# Substitutions in a minibinder against a Helotiales ketoreductase

The target is a ketoreductase (KR) domain-containing protein from Helotiales.

Target sequence: METSVLDSSIEHYRHVMATNLDSVYFCARAAGAHWRRQAEEQTTITGEKLEGFERASFVATSTMSGHIVNFPHIQTAYNASKAGVIHMCKSLAVEWTDFARANFVSPGFIESGLTVTVSEDIKDSLRAKTPLKRVGTLKELKGVYLFLASDASKFSTGTDVVVDGGYRLW

Starting binder sequence: GRIRILVYLPPDSPFDSVLVIDPNPELPELDLDDDGQEVEFEMPYPSLDVELDEESLEEIDETMDAIVDAIFNGL

Folding the sequences together gives this model.
Amino acid sequence: METSVLDSSIEHYRHVMATNLDSVYFCARAAGAHWRRQAEEQTTITGEKLEGFERASFVATSTMSGHIVNFPHIQTAYNASKAGVIHMCKSLAVEWTDFARANFVSPGFIESGLTVTVSEDIKDSLRAKTPLKRVGTLKELKGVYLFLASDASKFSTGTDVVVDGGYRLW
Amino acid sequence: GRIRILVYLPPDSPFDSVLVIDPNPELPELDLDDDGQEVEFEMPYPSLDVELDEESLEEIDETMDAIVDAIFNGL
């Protein structure tokens, strides 16, 4: 939802922040509380014994618009919310060292059901601005989420995996 | 072993997903009913709650296809 700061309502701003930023914070709060209790008590929520606590993983989805302005899109509130998600995850990575990792994925332009209405002219412009000369596919993102979810990334916390075909560099 | 992946999709924006990966799948479902919820929105519930064998490449491949599809196609 692209809206000028000066033409947008306060309710629109609050909706964007609640949807994009507050929801991540509340999920983090619930997950973090759960994991901290497990690590301290070594029990399930119903009191059953854990055989050993394993470090959990928290992965938030951001976007390259949390890193760059993404001109010419007018999306100041959206950009701010996504930058907030990025910094929140870095903060959690430090706070949660005893029981979890916290990382995030920053996709660029990905072919999906939400992009099916984007005109071919716009898609041509995106391809031309992207070093890899195309938009990404959903299959090309799943490996990143799997990497961050698994023990393959157990030395990675507070990190951003940008999957944008190099778009942010030009 | 088996791991559990909870995917939270906020109601208004499927692009604002959160994955919560719990390597202890024998545990009860994550309880999001927080008594301190004085916020404008209810605590989100998982939109996907899947469990997979981390040693099964086929199960991993199928599960991750479903997860990214949900995140970016707005299930």
């Amino acid at each position: 939802m692209e809206t000028s700061v000066l033409d947008s309502s306060i309710e629109h701003y609050r909706h964007v922040m609640a949807t994009n930023l507050d929801s991540v914070y509340f999920c983090a709060r619930a997950a973090g509380a759960h994991w901290r209790r497990q690590a301290e008590e070594q029990t399930t929520i119903t009191g059953e014994k854990l055989e050993g606590f394993e470090r959990a993983s928290f992965v938030a989805t951001s976007t390259m618009s949390g890193h760059i302005v993404n001109f010419p899109h007018i999306q100041t509130a959206y950009n701010a919310s996504k930058a907030g998600v990025i910094h929140m995850c870095k903060s959690l990575a430090v706070e949660w060292t005893d029981f979890a990792r916290a990382n995030f994925v920053s996709p660029g332009f990905i072919e999906s059901g939400l992009t099916v209405t984007v005109s071919e002219d716009i898609k041509d412009s995106l391809r031309a601005k992207t070093p890899l000369k195309r938009v990404g596919t959903l299959k090309e993102l799943k490996g990143v989420y799997l990497f961050l979810a698994s023990d393959a990334s157990k030395f990675s916390t507070g990190t951003d995996v940008v999957v944008d075909g190099g778009y942010r560099l030009w | 072993g088996r791991i559990r992946i909870l995917v939270y999709l906020p109601p208004d924006s499927p692009f604002d997903s959160v994955l919560v990966i719990d390597p202890n799948p024998e545990l009860p479902e994550l309880d999001l009913d927080d008594d301190g919820q004085e916020v404008e929105f209810e605590m989100p519930y998982p939109s996907l709650d899947v469990e997979l064998d981390e040693e099964s490449l086929e199960e991993i491949d199928e599960t991750m296809d479903a997860i990214v599809d949900a995140i970016f196609n707005g299930l």

All structures and binding effects here come from computation, not measurement.

## Variant 1

Problem: How does p.Val68Ala, in the binder's helix, compare with the starting design?

Solution: It is predicted to impair binding, so the starting design remains the reference, meaning the best design so far. Alanine offers less hydrophobic surface, but neither binder is placed reliably enough to identify a lost contact.

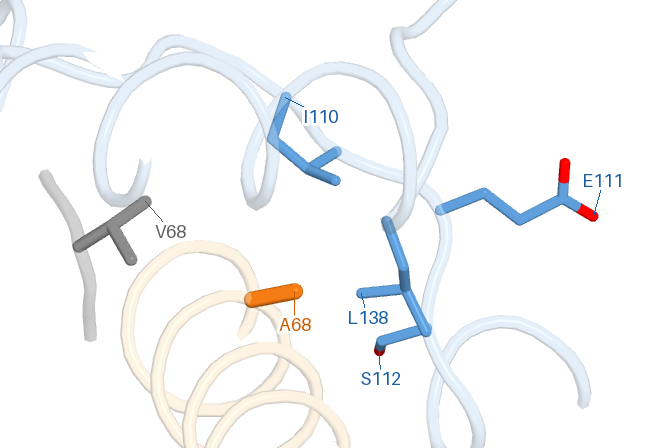
The p.Val68Ala site, with the old binder overlaid on the new placement, shows the old side chain in gray, the new in orange, and target Ile110, Glu111, Ser112 and Leu138 in blue. Dashes in these pictures mark polar contacts in a single prediction; only those that persist from model to model count as bonds in the text.

## Variant 2

Problem: What does p.Ile71Val do, further along the helix?

Solution: Predicted binding weakens, and Ile71 stays. The side chain loses just one carbon, but with both placements uncertain, the cause is unresolved.

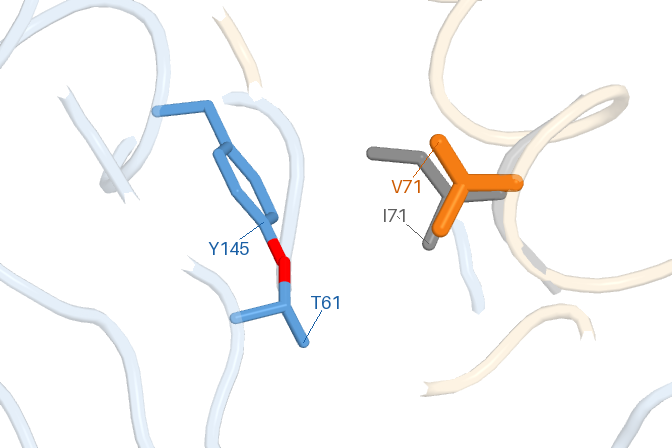
The p.Ile71Val site is shown with target Thr61 and Tyr145.

## Variant 3

Problem: How does the binder's helix respond to p.Met64Glu?

Solution: This substitution is predicted to impair binding and is dropped. A negative charge replaces a flexible hydrophobic chain, though neither model gives dependable contacts.

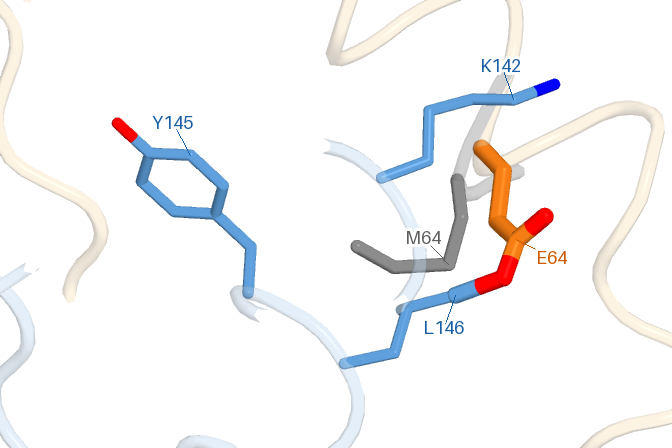
Target Lys142, Tyr145 and Leu146 appear around p.Met64Glu.

## Variant 4

Problem: What about p.Met64Trp at the same position?

Solution: Predicted binding is about the same, so Met64 stays. Placement remains uncertain, but tolerance of tryptophan and not glutamate suggests that hydrophobic character matters more here than exact shape.

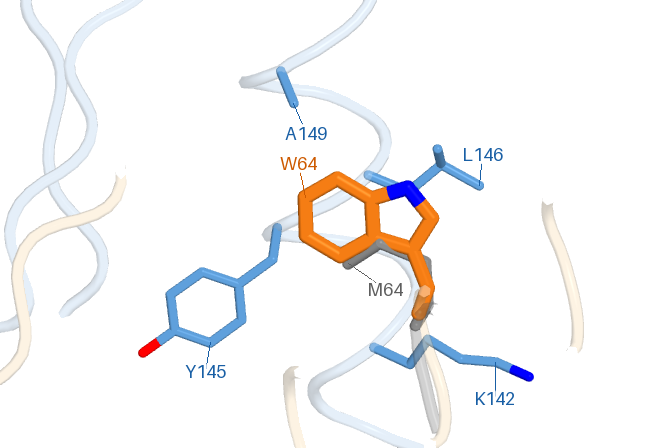
The p.Met64Trp site is drawn with target Lys142, Tyr145, Leu146 and Ala149.

## Variant 5

Problem: What follows from p.Asp16Glu in a binder loop?

Solution: Little change in binding is predicted, and the reference stands. Glutamate carries the same charge on a longer chain, and the binder still has no well-defined position on the target.

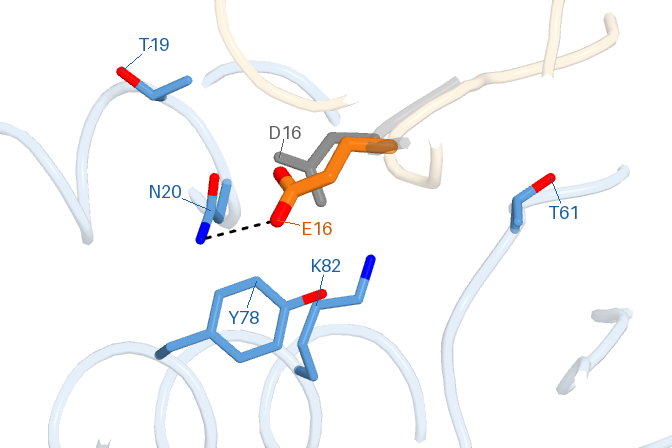
Target Thr19, Asn20, Thr61, Tyr78 and Lys82 are shown near p.Asp16Glu.

## Variant 6

Problem: How does the loop substitution p.Val50Glu fare?

Solution: It is predicted to improve binding greatly and becomes the reference. The binder now has a defined placement, yet its Glu50 makes no consistent contact with the target, so direct contacts do not explain the gain. A charged side chain may suit an exposed loop better than valine does.

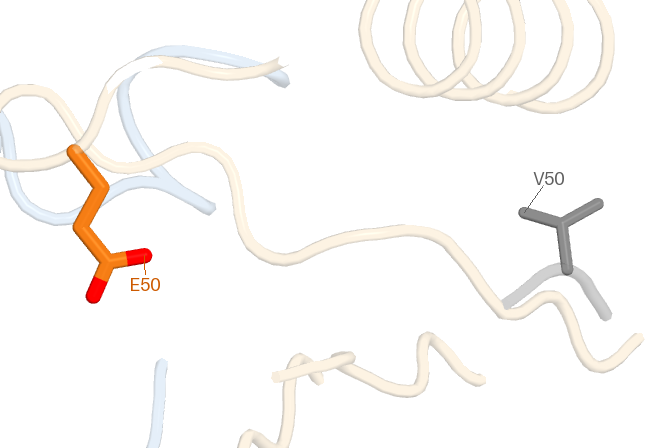
The p.Val50Glu site is shown with the old binder overlaid on the new placement and no target residue near enough to draw.

## Variant 7

Problem: What is the effect of p.Asp12Gly/p.Leu19Phe/p.Pro46Ala, spanning two loops and the second strand?

Solution: Together they are predicted to impair binding, and none is kept. On the strand, binder Phe19 retains the backbone hydrogen bond to target Val59 and packing against Tyr145, and adds packing against Val59. Binder Gly12 loses a faint contact with target His15, while Ala46 gives up proline's packing against target Leu146 and Ser150.

Elsewhere, binder Val68 reaches target Leu138, but binder Phe72 leaves target Tyr145 and binder Ser13 loses its hydrogen bond to target Asn20. Lost packing may be responsible, though no single substitution can be blamed.

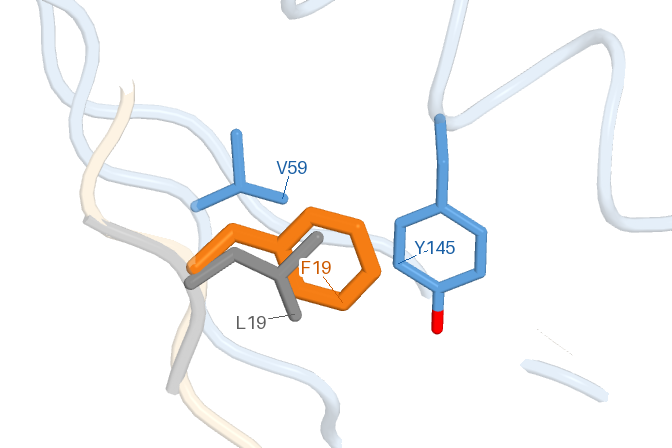
The p.Leu19Phe site is drawn with target Val59 and Tyr145.

## Variant 8

Problem: What happens when p.Phe15Tyr adds a hydroxyl to a loop residue?

Solution: Binding is predicted to improve, making this the new reference. Both rings rest against target Leu114, and the hydroxyl gains no hydrogen bond to the target. Binder Glu26 even loses its salt bridge to target Arg37, and binder Ile60 its contact with target Leu146. The contacts leave the gain unexplained, although tyrosine may suit a partly exposed site.

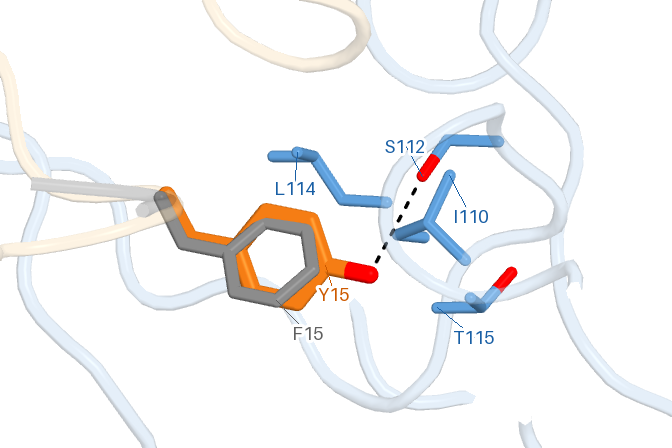
Target Ile110, Ser112, Leu114 and Thr115 appear around p.Phe15Tyr.

## Variant 9

Problem: How does p.Leu32Val, in a loop, compare with the reference?

Solution: The two are about level in predicted binding, so Leu32 stays. Valine keeps contact with target Phe26 and trades Cys27 for Ser23, while binder Glu26 gains a backbone hydrogen bond to target His34. This patch seems to accept either aliphatic side chain.

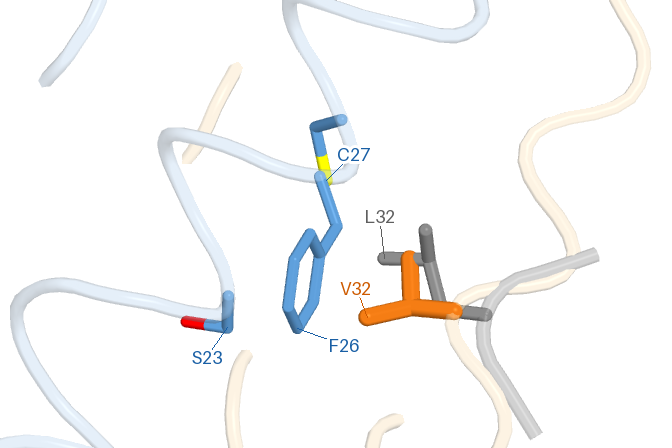
The p.Leu32Val site is shown with target Ser23, Phe26 and Cys27.

## Variant 10

Problem: What does p.Pro46Tyr do in its binder loop?

Solution: It leaves predicted binding essentially unchanged and is not kept. Tyrosine retains contact with target Ser150 but loses Leu146. Binder Ile60 now meets that leucine and binder Tyr45 that serine, which may compensate.

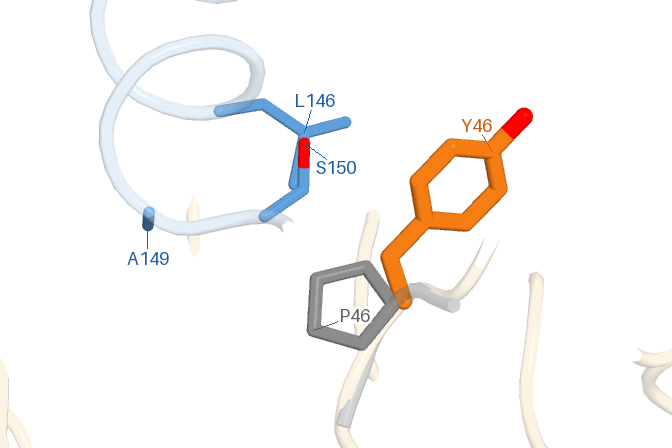
Target Leu146, Ala149 and Ser150 are drawn beside p.Pro46Tyr.

## Variant 11

Problem: What results from the loop substitution p.Leu27Phe?

Solution: It is predicted to impair binding, and Leu27 stays. Leucine grazes target His34 and Ile45, whereas phenylalanine grazes only His34. Binder Pro28, Leu30 and Tyr45 lose packing against target Ala31, Cys27 and Asp151, respectively. Binder Val20 and Leu30 find new contacts around target Ala31, but the bulkier ring may force a less favorable loop arrangement.

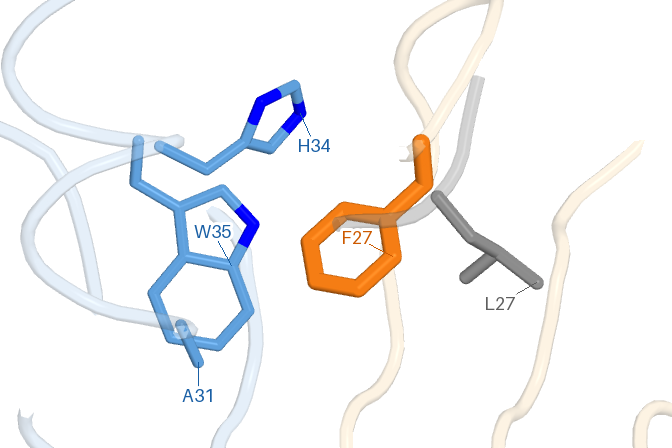
The p.Leu27Phe site is shown with target Ala31, His34 and Trp35.

## Variant 12

Problem: How does p.Asn73Ser fare near the end of the helix?

Solution: No clear change in binding is predicted, and the reference stands. Asparagine hydrogen-bonds to the backbone of target Gly113, while the shorter serine only brushes Gly113 and Leu138. That bond apparently contributes little.

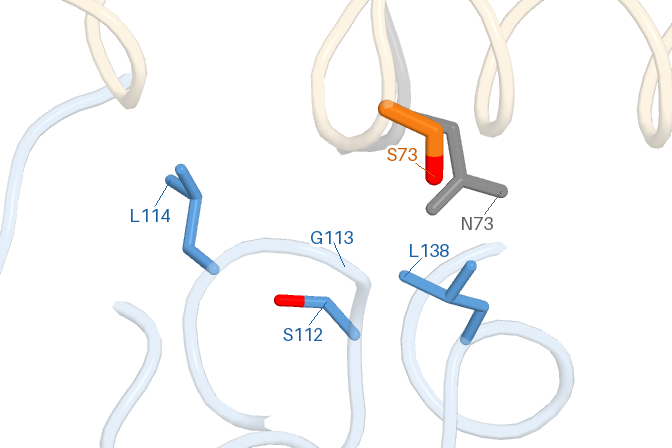
Target Ser112, Gly113, Leu114 and Leu138 appear near p.Asn73Ser.

## Variant 13

Problem: What is the effect of p.Pro14Leu in a binder loop?

Solution: Predicted binding holds steady, so Pro14 stays. Leucine turns a glancing contact with target Leu114 into fuller packing, but binder Ser13 loses its hydrogen bond to target Asn20. The effects may cancel, or both may be small.

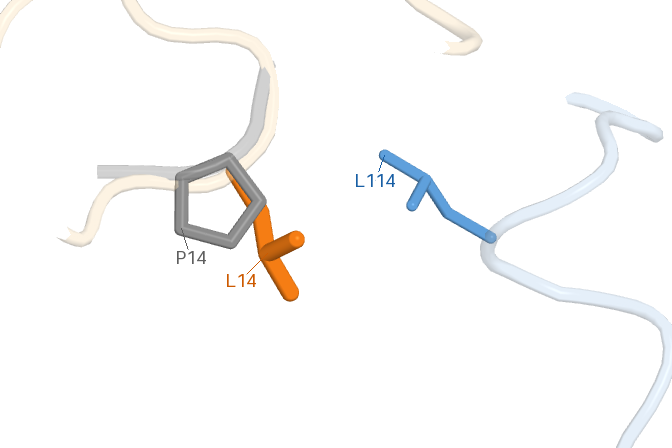
The p.Pro14Leu site is drawn with target Leu114.

## Variant 14

Problem: What happens with p.Ser17Val/p.Val18Arg/p.Glu26Asn, in the second strand and the following loop?

Solution: The combination is predicted to impair binding severely and is discarded. Binder Val18 sits against target Val24, Cys27 and Phe58. Arginine keeps these neighbors and adds hydrogen bonds to target Ser23 and the Asn20 backbone, but a charge in this hydrophobic patch is plausibly costly.

Binder Val17 keeps backbone pairing with target Thr61 but lacks serine's hydroxyl. Binder Asn26 hydrogen-bonds to target Thr44 in place of Gln38 and the Ile45 backbone. Despite some gains elsewhere, binder Ser13, Pro28 and Leu30 also lose contacts. Each substitution's share is unknown.

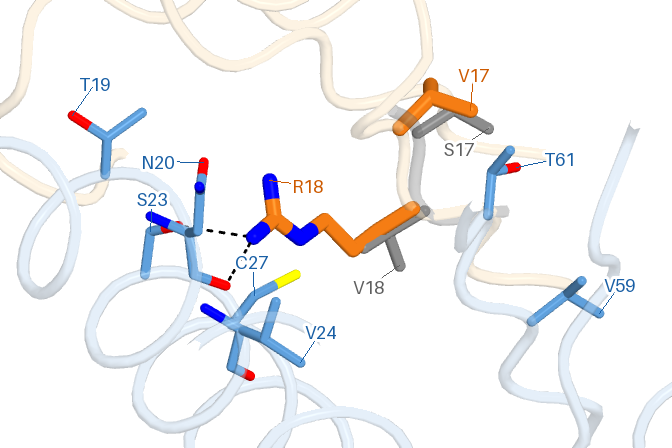
The p.Ser17Val/p.Val18Arg sites are shown with target residues including Asn20, Ser23, Val24, Cys27 and Thr61.

## Variant 15

Problem: How does p.Pro11Asn/p.Ile21Val/p.Asn24His fare, across the second strand and its flanking loops?

Solution: Weaker binding is predicted, and the reference stands. Binder Asn11 packs more fully against target Thr19. Binder His24 keeps target Phe53 and Glu54 and adds Gln38, Leu50 and Gly52, while the smaller Val21 retains target Ser57 and Ala149.

Binder Tyr15 also gains contacts, but binder Phe72 leaves target Tyr145 and binder Ser13 loses its bond to target Asn20. These losses may outweigh the additions, though the cause is not isolated.

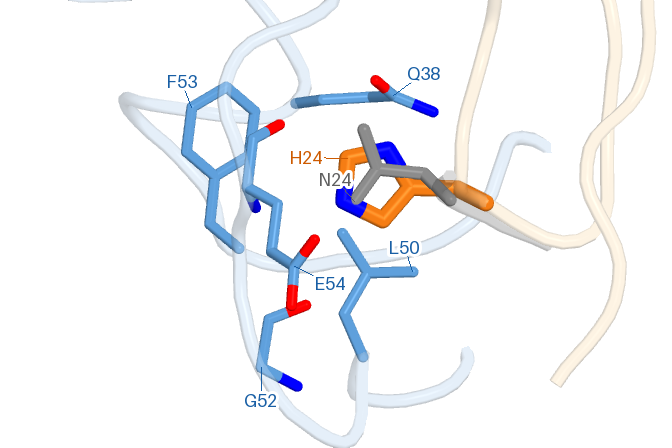
Target Gln38, Leu50, Gly52, Phe53 and Glu54 appear around p.Asn24His.

## Variant 16

Problem: What does p.Val20Ile/p.Ile21Met/p.Asp22Ser do within the second strand?

Solution: This set is predicted to improve binding and becomes the reference. Binder Ile20 keeps target Trp35 and also reaches Ala31 and Phe58. Binder Met21 preserves backbone pairing with target Ser57 and extends its packing from Ser57 and Ala149 to Val59 and Leu148. Binder Ser22 rests against target Trp35, where aspartate makes a hydrogen bond.

Binder Ile3 gains packing against target Ala149 and binder Pro25 a backbone bond to target Gln38, while binder Pro23 and Leu32 lose target Arg55 and Cys27. Fuller hydrophobic packing on both faces of the strand is a plausible explanation, but the credit belongs to the set.

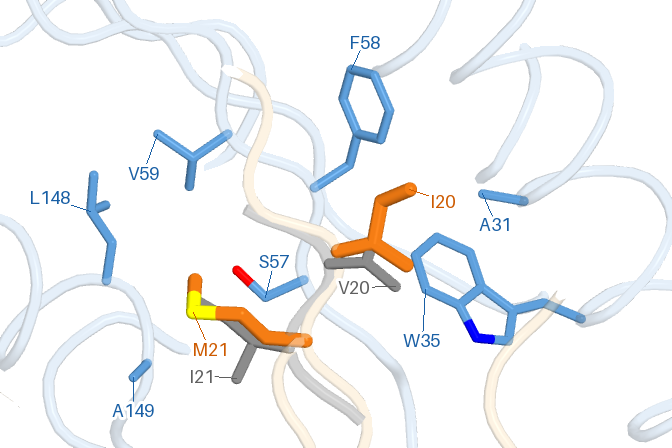
The p.Val20Ile/p.Ile21Met sites are drawn with target Ala31, Trp35, Ser57, Phe58, Val59, Leu148 and Ala149.

## What the predictions favor

The best design overall is variant 16, carrying p.Phe15Tyr/p.Val20Ile/p.Ile21Met/p.Asp22Ser/p.Val50Glu. Its interface is modelled with confidence, and its predicted binding is far better than that of the starting design.

Final binder sequence: GRIRILVYLPPDSPYDSVLIMSPNPELPELDLDDDGQEVEFEMPYPSLDEELDEESLEEIDETMDAIVDAIFNGL

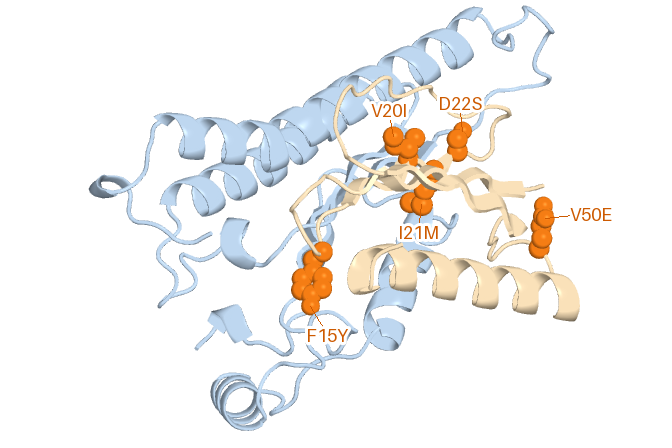
The whole final complex shows the target in pale blue and the binder in pale orange, with side chains that differ from the start as orange spheres.

The predictions favor a binder strand whose positions 17, 19 and 21 pair through the backbone with target Thr61, Val59 and Ser57. Hydrophobic side chains line both faces: binder Val18 and Ile20 meet the patch around target Phe58, while binder Leu19 and Met21 reach target Tyr145 and Leu148, respectively.

In the binder's helix, hydrophobic Met64, Val68, Ile71 and Phe72 gather around target Tyr145. Acidic binder residues supply salt bridges, Asp61 and Asp65 to target Lys142 and Asp16 to target Lys82. In the loops, glutamate is favored at binder position 50 and tyrosine at 15, for reasons the contacts do not reveal.

The predictions disfavor shrinking binder position 68 or 71, glutamate at 64 and phenylalanine at 27. Combined substitutions suggest, less certainly, avoiding a charge at binder position 18 and changes that draw binder Phe72 away from target Tyr145.